# Mutating a minibinder against a tRNA methyltransferase

The target is tRNA (adenine22-N1)-methyltransferase from Acidaminococcaceae, an enzyme that methylates transfer RNA. The sequence used may represent one domain of it.

Target sequence: MLRIGERLQTVASLVPVCHTMADIGTDHGYVPACLALSGQCRRVIASDIAEGPCQAAIETRNKYKLHNEMEIRMAPGLQGLRAGEAETVVIAGMGGATIAGILEESPEIAASVTTFVLQPMNAAGLLRRWLVQHGYRIAEETLCKENKHIYSIIKAVHGEGKQDLSPLEEEFGPCILEKKPALWQEYIEGKSEHYRRLLRQMAASPAAVNSAKYNNLKKLLAQVDGLIHKSV

The binder is a 79-residue miniprotein with this starting sequence: MEYDPYDFPFESVEDFVNNPELRAAAIRYVREQQEDGGYEDPEPAIRDLTYYLKFAQGLTKAEREELERAIRKMVEEDE

Predicted complex (target, then binder):
Amino acid sequence: MLRIGERLQTVASLVPVCHTMADIGTDHGYVPACLALSGQCRRVIASDIAEGPCQAAIETRNKYKLHNEMEIRMAPGLQGLRAGEAETVVIAGMGGATIAGILEESPEIAASVTTFVLQPMNAAGLLRRWLVQHGYRIAEETLCKENKHIYSIIKAVHGEGKQDLSPLEEEFGPCILEKKPALWQEYIEGKSEHYRRLLRQMAASPAAVNSAKYNNLKKLLAQVDGLIHKSV
Amino acid sequence: MEYDPYDFPFESVEDFVNNPELRAAAIRYVREQQEDGGYEDPEPAIRDLTYYLKFAQGLTKAEREELERAIRKMVEEDE
């Protein structure tokens, strides 16, 4: 039986039932193997730029006897895929800027994908802004936890949806703000504590307290605290 | 980890590679990400940093790749 951690399990749970999915920057091929074993996807592609991760995915394919379902490819970003080949693409365990860069660098392939399931390790706000500015709509979001860190998972689809995101929406996600999923309270309280610490550190410097960064952080903290006080 | 362009103020890739403080900051970022994520391979952290700098500073694809090669060399030399 294939067991994967909570983060990757949550990523896999957001993948729609589809014929072909691809996992970019695969972690041992666990997500695609899980999806193939469950029957959620009939064909899976595990791709990574590096030989080590690709070899690890081959070992997973062999262990679970997925030779008819699972293909491994060594390529940067989306370049191992043909346009129209994958209905769903997972990109998880990477920084948000890296995810945006991968999508930007393969526009024809990216345009052919029906659904992206994205899990940025950082810079989720940058990724969200990039998505809405480049013809994507954020269709669904949730939170997951791994090793004391809480991460966003973003489901994006193509569509008429170039919308400005508020600073709060960029930081936390428009869907997460609306739905307030199970980890929401812990997530927002942690952010409030983090912002307070940053503001205290900056308060020792006249230049810092007069900066746009300081003022923006103050505004964001006030909005975050407002959300905490409204929560039950 | 969240960061912003203010942590890496530079005008060009050449300026970055010739600035000892920026070199030290890049190495520190990569090592912190390796420790936080438990990776021995620095490449994922190097890619994350250079893509972030690309979007934050408006780098071209070629400039990002040049910076990636330079930072890789810096990290290799920091053994």

The target's site includes a helical surface formed by Ala97, Thr98, Ala100, Gly101, Glu104, Glu105, Leu126 and Trp130. It also takes in loop residues such as Gly95, Asn122 and Lys148, the strand residue His149, and Lys213 on another helix.

All structures and binding effects here come from computation, not experiment. Each variant is made from the best design so far and compared with it.

## Variant 1

What happens on changing the binder's aspartate 48 to glutamate and phenylalanine 55 to methionine?

Prediction: The modelled interface deteriorates. In the binder's third helix, Asp48 hydrogen-bonds to the target's Thr98 and Gly95 backbone. The longer Glu48 keeps the Thr98 bond and reaches the backbone of Gly96, Ala97 and Thr98 as the binder shifts. Met55 retains the target's Ala97, Ala100 and Leu126 but gives up the ring's contacts with Gly101, Glu104 and Trp130. That lost packing may outweigh the new bonds, though neither mutation is tested alone. The starting design stays.

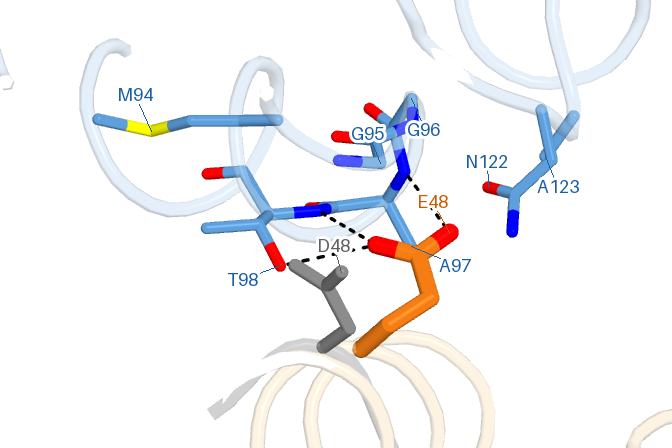
Aspartate 48 to glutamate near the target's Gly95, Gly96, Ala97 and Thr98, with the old side chain gray, the new one orange and target residues blue. Only one of the repeated predictions is pictured each time, with dashes for its possible hydrogen bonds; the text goes by what most predictions agree on, which may be fewer bonds.

## Variant 2

How does the binder fare with aspartate 4 to glutamate and serine 12 to threonine?

Prediction: The pair is predicted to be helpful. Both are loop positions. Asp4's salt bridge to the target's Lys213 disappears, and the binder's Asp7 now rests against that lysine. Neither Glu4 nor position 12, before or after, holds a lasting contact, so the cause of the gain is unclear. Both mutations are carried forward.

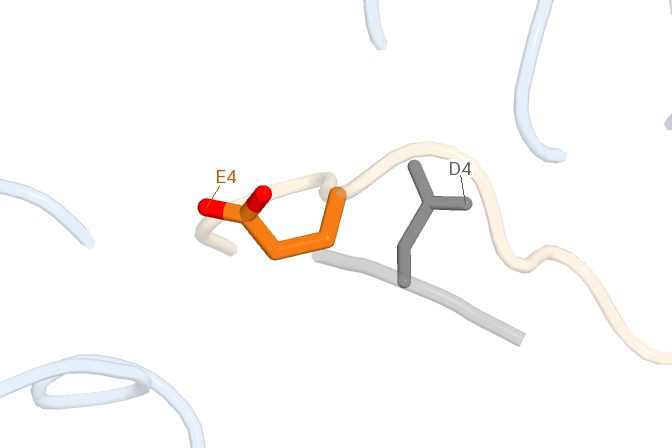
Aspartate 4 to glutamate, with the old binder overlaid on the new pose and no target residue near enough to draw.

## Variant 3

What follows from phenylalanine 55 to leucine together with alanine 56 to serine?

Prediction: This is a large predicted loss. Phe55 spreads across the target's Ala97, Ala100, Gly101, Glu104, Leu126 and Trp130, whereas Leu55 reaches only Trp130. The binder moves, its Tyr3 leaving the target's Met202 and its Asp7 leaving Lys213. Position 56 stays out of contact, so the likelier cause is that a branched aliphatic group cannot replace a broad ring. Neither mutation is kept.

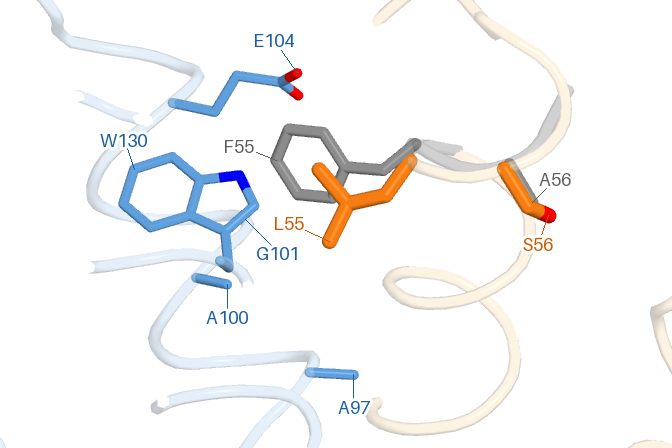
Phenylalanine 55 to leucine and alanine 56 to serine, overlaid near the target's Ala97, Ala100, Gly101, Glu104 and Trp130.

## Variant 4

What is the effect of glutamate 2 to isoleucine, in a loop at the binder's N-terminus?

Prediction: The mutation is predicted to improve binding. Glu2 has no stable target contact in the best design so far, and Ile2 makes none either. The binder repositions, however: its Asp36 gains a backbone hydrogen bond with the target's His149, and its Asp48 bonds to Asn122, while Tyr3 and Asp7 stop packing against the target. The benefit therefore seems indirect. Ile2 joins Glu4 and Thr12 in the best design so far.

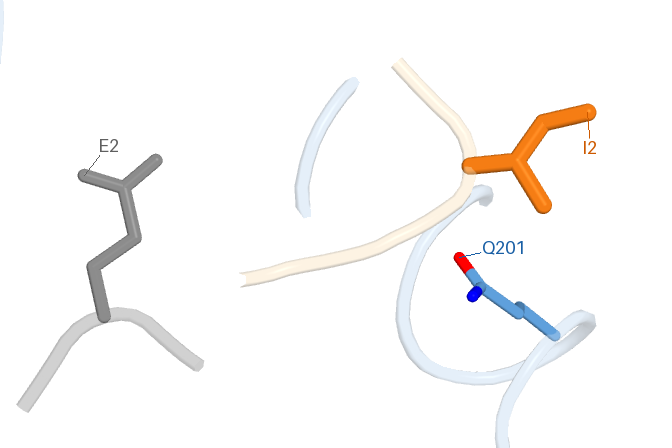
Glutamate 2 to isoleucine, overlaid near the target's Gln201.

## Variant 5

Does changing aspartate 36 to glutamate in the binder's second helix matter?

Prediction: The predicted effect is negative. Asp36 forms a salt bridge with the target's Lys148 as well as the backbone bond with His149. Glu36 packs and hydrogen-bonds against His149 but loses the salt bridge, and the binder's Asp48 releases Asn122. Since the charge is unchanged, the extra length probably misplaces the carboxylate. Asp36 is retained.

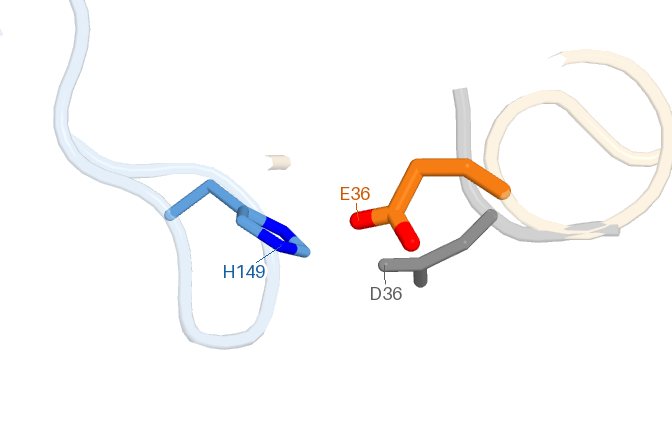
Aspartate 36 to glutamate, overlaid beside the target's His149.

## Variant 6

What does tyrosine 52 to alanine do in the binder's third helix?

Prediction: It is predicted to be harmful. Tyr52 lies against the target's Leu126, while Ala52 only grazes Ala97. In the shifted pose, the binder's Asp48 loses the Gly95 backbone. New links from its Gln33 to the target's Asn122 and its Arg64 to Glu105 apparently cannot make up for this and the missing nonpolar contact. Tyr52 stays.

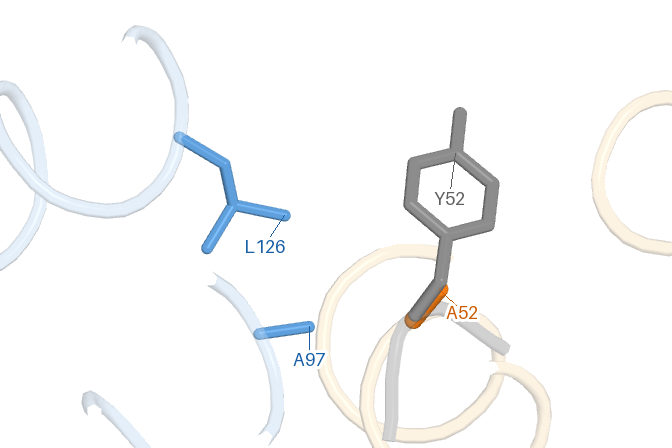
Tyrosine 52 to alanine near the target's Ala97 and Leu126.

## Variant 7

How do threonine 50 to serine and glutamate 68 to lysine affect the complex?

Prediction: Together they are predicted to impair binding. These positions, in the binder's third and fourth helices, make no consistent target contact before or after. Yet the binder shifts, gaining the Arg64 salt bridge to the target's Glu105 and losing the backbone bonds involving His149 and Gly95. The contacts do not reveal which mutation causes this, and both are dropped.

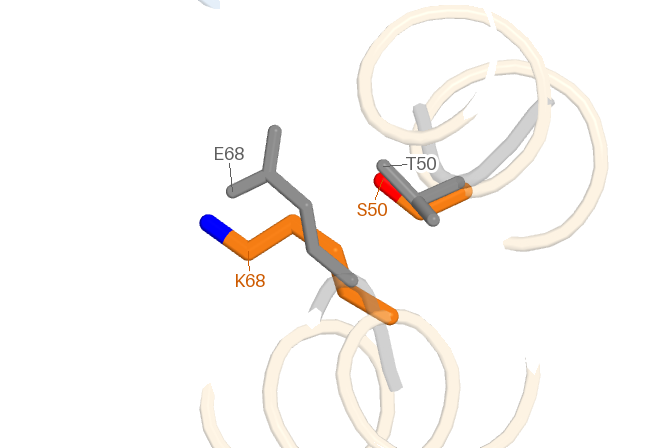
Threonine 50 to serine and glutamate 68 to lysine, with no target residue near enough to draw.

## Variant 8

What if aspartate 36 to glutamate is combined with tyrosine 52 to alanine?

Prediction: The result is a predicted loss, as with each alone. Glu36 merely packs against the target's His149, without the Lys148 salt bridge, and Ala52 leaves Leu126. The pose changes and the binder's Asp48 loses Asn122. Arg64 again pairs with the target's Glu105, seemingly too little to compensate. The pair is not kept.

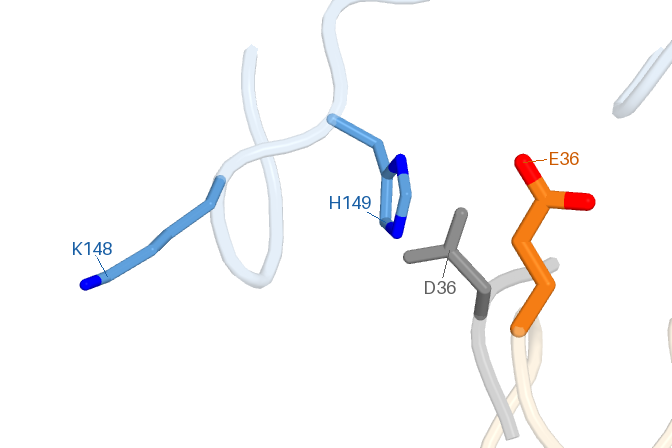
Aspartate 36 to glutamate beside the target's Lys148 and His149.

## Variant 9

And if tyrosine 52 to alanine is paired with glutamine 57 to histidine?

Prediction: Binding is predicted to weaken. Ala52 again trades the target's Leu126 for a glancing touch on Ala97, and the binder shifts, breaking the Asp36 backbone bond with His149. Position 57, also in the third helix, has no persistent contact as either residue. Losing the tyrosine could suffice to explain the result. Both mutations are discarded.

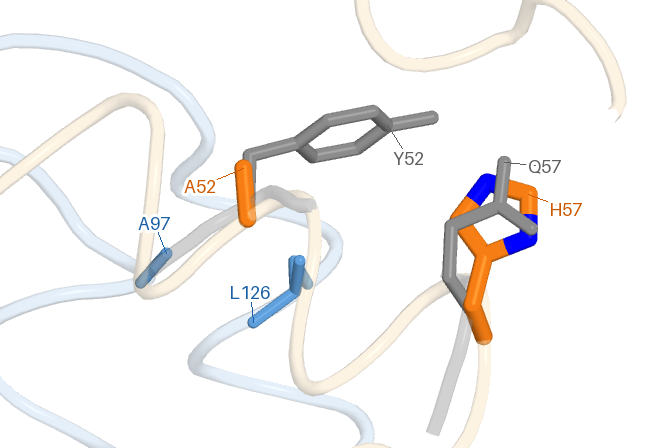
Tyrosine 52 to alanine and glutamine 57 to histidine, with the target's Ala97 and Leu126.

## Variant 10

What comes of tyrosine 6 to aspartate, in the binder's N-terminal loop?

Prediction: The modelled interface worsens. Tyr6 only brushes the target's Lys213, and Asp6 forms no lasting contact despite its complementary charge. Farther away, the binder's Asp36 loses its bond with His149 and Asp48 its bond with Asn122. The ring may help organize the loop, but that is an inference. Tyr6 remains.

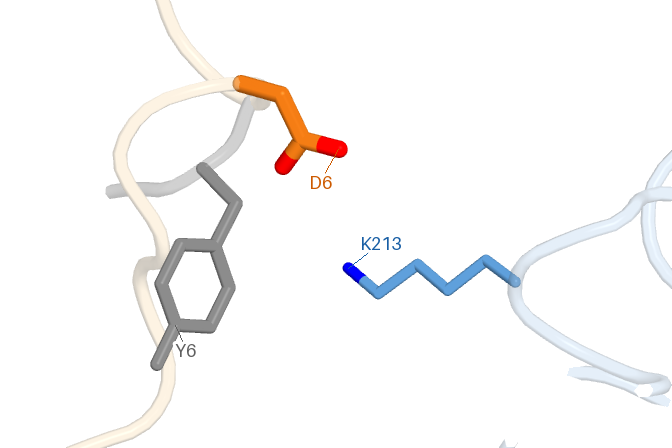
Tyrosine 6 to aspartate near the target's Lys213.

## Variant 11

How does the interface respond to phenylalanine 55 to tryptophan?

Prediction: The predicted effect is negative. Phe55 here covers the target's Ala97, Ala100, Gly101, Glu104 and Trp130. Trp55 keeps only Trp130 of these, turning to Leu126 and Arg129. As the binder moves, its Gln33 reaches the target's Asn122, its Glu35 takes over the His149 backbone bond from Asp36, and its Asp48 loses Gly95. The indole appears too bulky for the shallow patch around Ala100 and Gly101. Phe55 is kept.

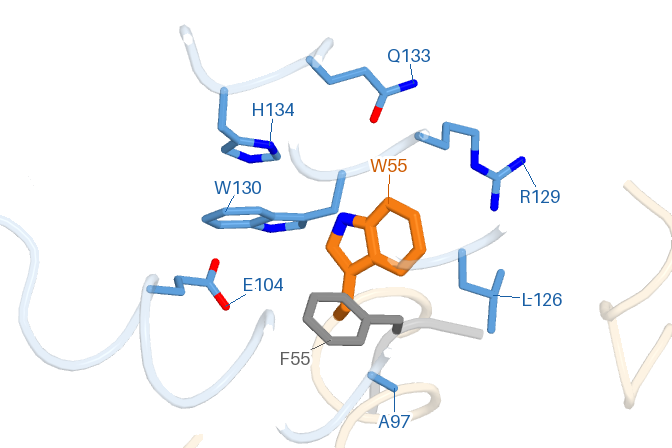
Phenylalanine 55 to tryptophan among the target's Ala97, Glu104, Leu126, Arg129 and Trp130.

## Variant 12

What results from proline 9 to glutamine with arginine 47 to leucine?

Prediction: The pair is predicted to be harmful. Arg47, in the binder's third helix, packs against the target's Thr98, which Leu47 scarcely reaches. Loop position 9 has no stable contact either way. The backbone bonds involving the target's His149 and Gly95 also disappear. This variant alone cannot apportion the effect, and neither mutation is carried forward.

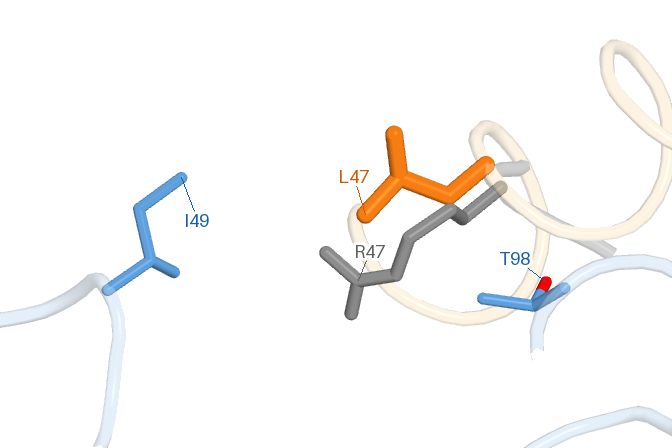
Arginine 47 to leucine near the target's Ile49 and Thr98.

## Variant 13

What does arginine 47 to leucine do by itself?

Prediction: It too is a predicted loss. Contact with the target's Thr98 fades while the other contacts hold, so the broken backbone bonds of variant 12 are not needed for a loss. Arginine's long side chain probably supplies reach that leucine lacks. Arg47 stays.

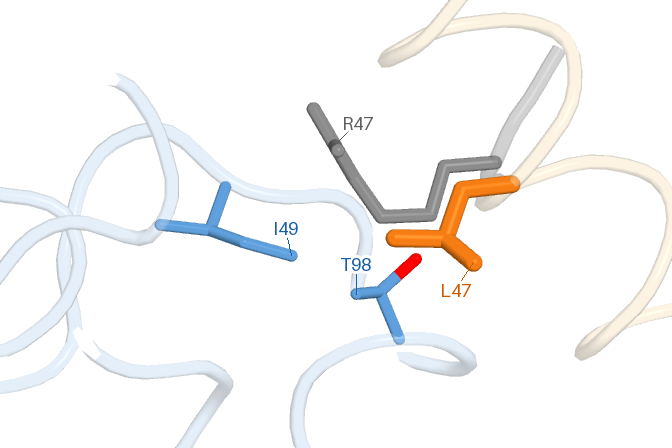
Arginine 47 to leucine alone, with the target's Ile49 and Thr98.

## Variant 14

What happens with tyrosine 51 to asparagine in the binder's third helix?

Prediction: The modelled interface deteriorates sharply. Tyr51 lies along the target's Ala97, Thr98, Gly101 and Glu105 and hydrogen-bonds to Glu105. Asn51 keeps only Ala97 and Thr98, and the binder's Asp36 loses its His149 bond. New packing by the binder's Asp7 on Lys213 and Tyr52 on Ala97 does not offset this. Asparagine is polar but seems too short to span the surface. Tyr51 is retained.

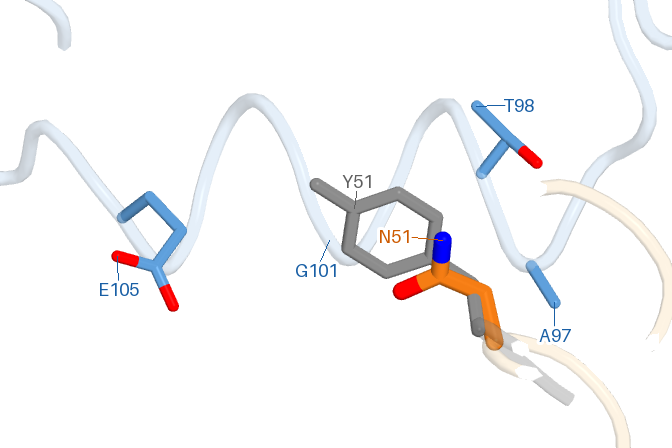
Tyrosine 51 to asparagine against the target's Ala97, Thr98, Gly101 and Glu105.

## Variant 15

How does the design fare with aspartate 36 to lysine and tyrosine 51 to histidine?

Prediction: The pair is predicted to impair binding severely. Lys36 loses both Lys148 and His149 of the target, plausibly because like charges repel. His51 still covers Ala97, Thr98 and Gly101 but falls short of Glu105. The binder shifts and its Arg47 leaves Thr98. Either mutation could contribute, and neither is kept.

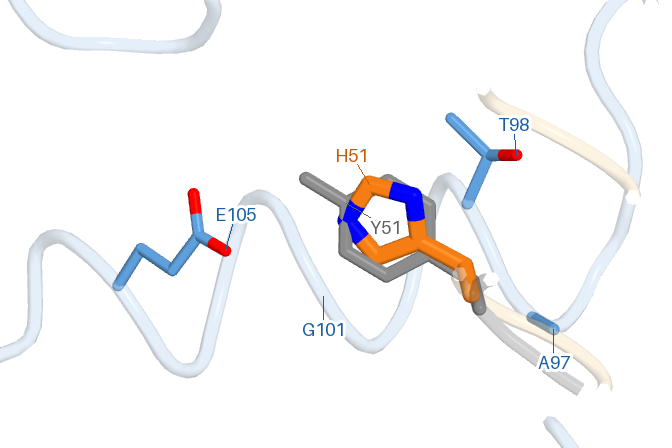
Tyrosine 51 to histidine against the target's Ala97, Thr98, Gly101 and Glu105.

## What this target wants

The best design overall is variant 4, which carries Ile2, Glu4 and Thr12.

Final sequence: MIYEPYDFPFETVEDFVNNPELRAAAIRYVREQQEDGGYEDPEPAIRDLTYYLKFAQGLTKAEREELERAIRKMVEEDE

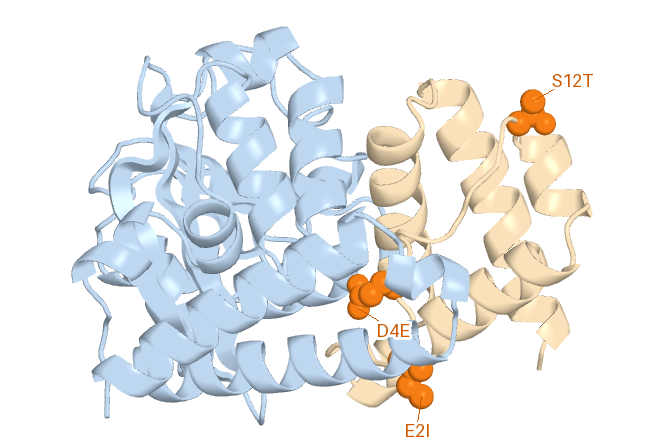
The whole final complex, with the target pale blue, the binder pale orange and side chains that differ from the start as orange spheres.

Its interface is confidently modelled and its binding is predicted to surpass the starting design's, although none of its mutations makes a lasting target contact.

The predictions favor an aromatic face on the binder's third helix: Tyr51 to span the target's surface from Ala97 to Glu105, Tyr52 against Leu126, and Phe55 over Ala100, Gly101 and Trp130. Around it they favor a long Arg47 against the target's Thr98 and a short, acidic Asp36 beside Lys148 and His149. Asp48, bonded to Gly95, Thr98 and Asn122, also looks worth keeping, though it was never changed alone. The binder's Tyr39 on Gly95 and Met121, Lys54 on Glu104 and Lys61 on Glu105 complete the interface but were not varied.

The predictions argue against shrinking the aromatic residues, enlarging position 55, shortening position 47, or lengthening or reversing the charge at position 36. They also favor keeping Tyr6 and treating peripheral positions with care, since mutations away from the main contacts can move the whole binder.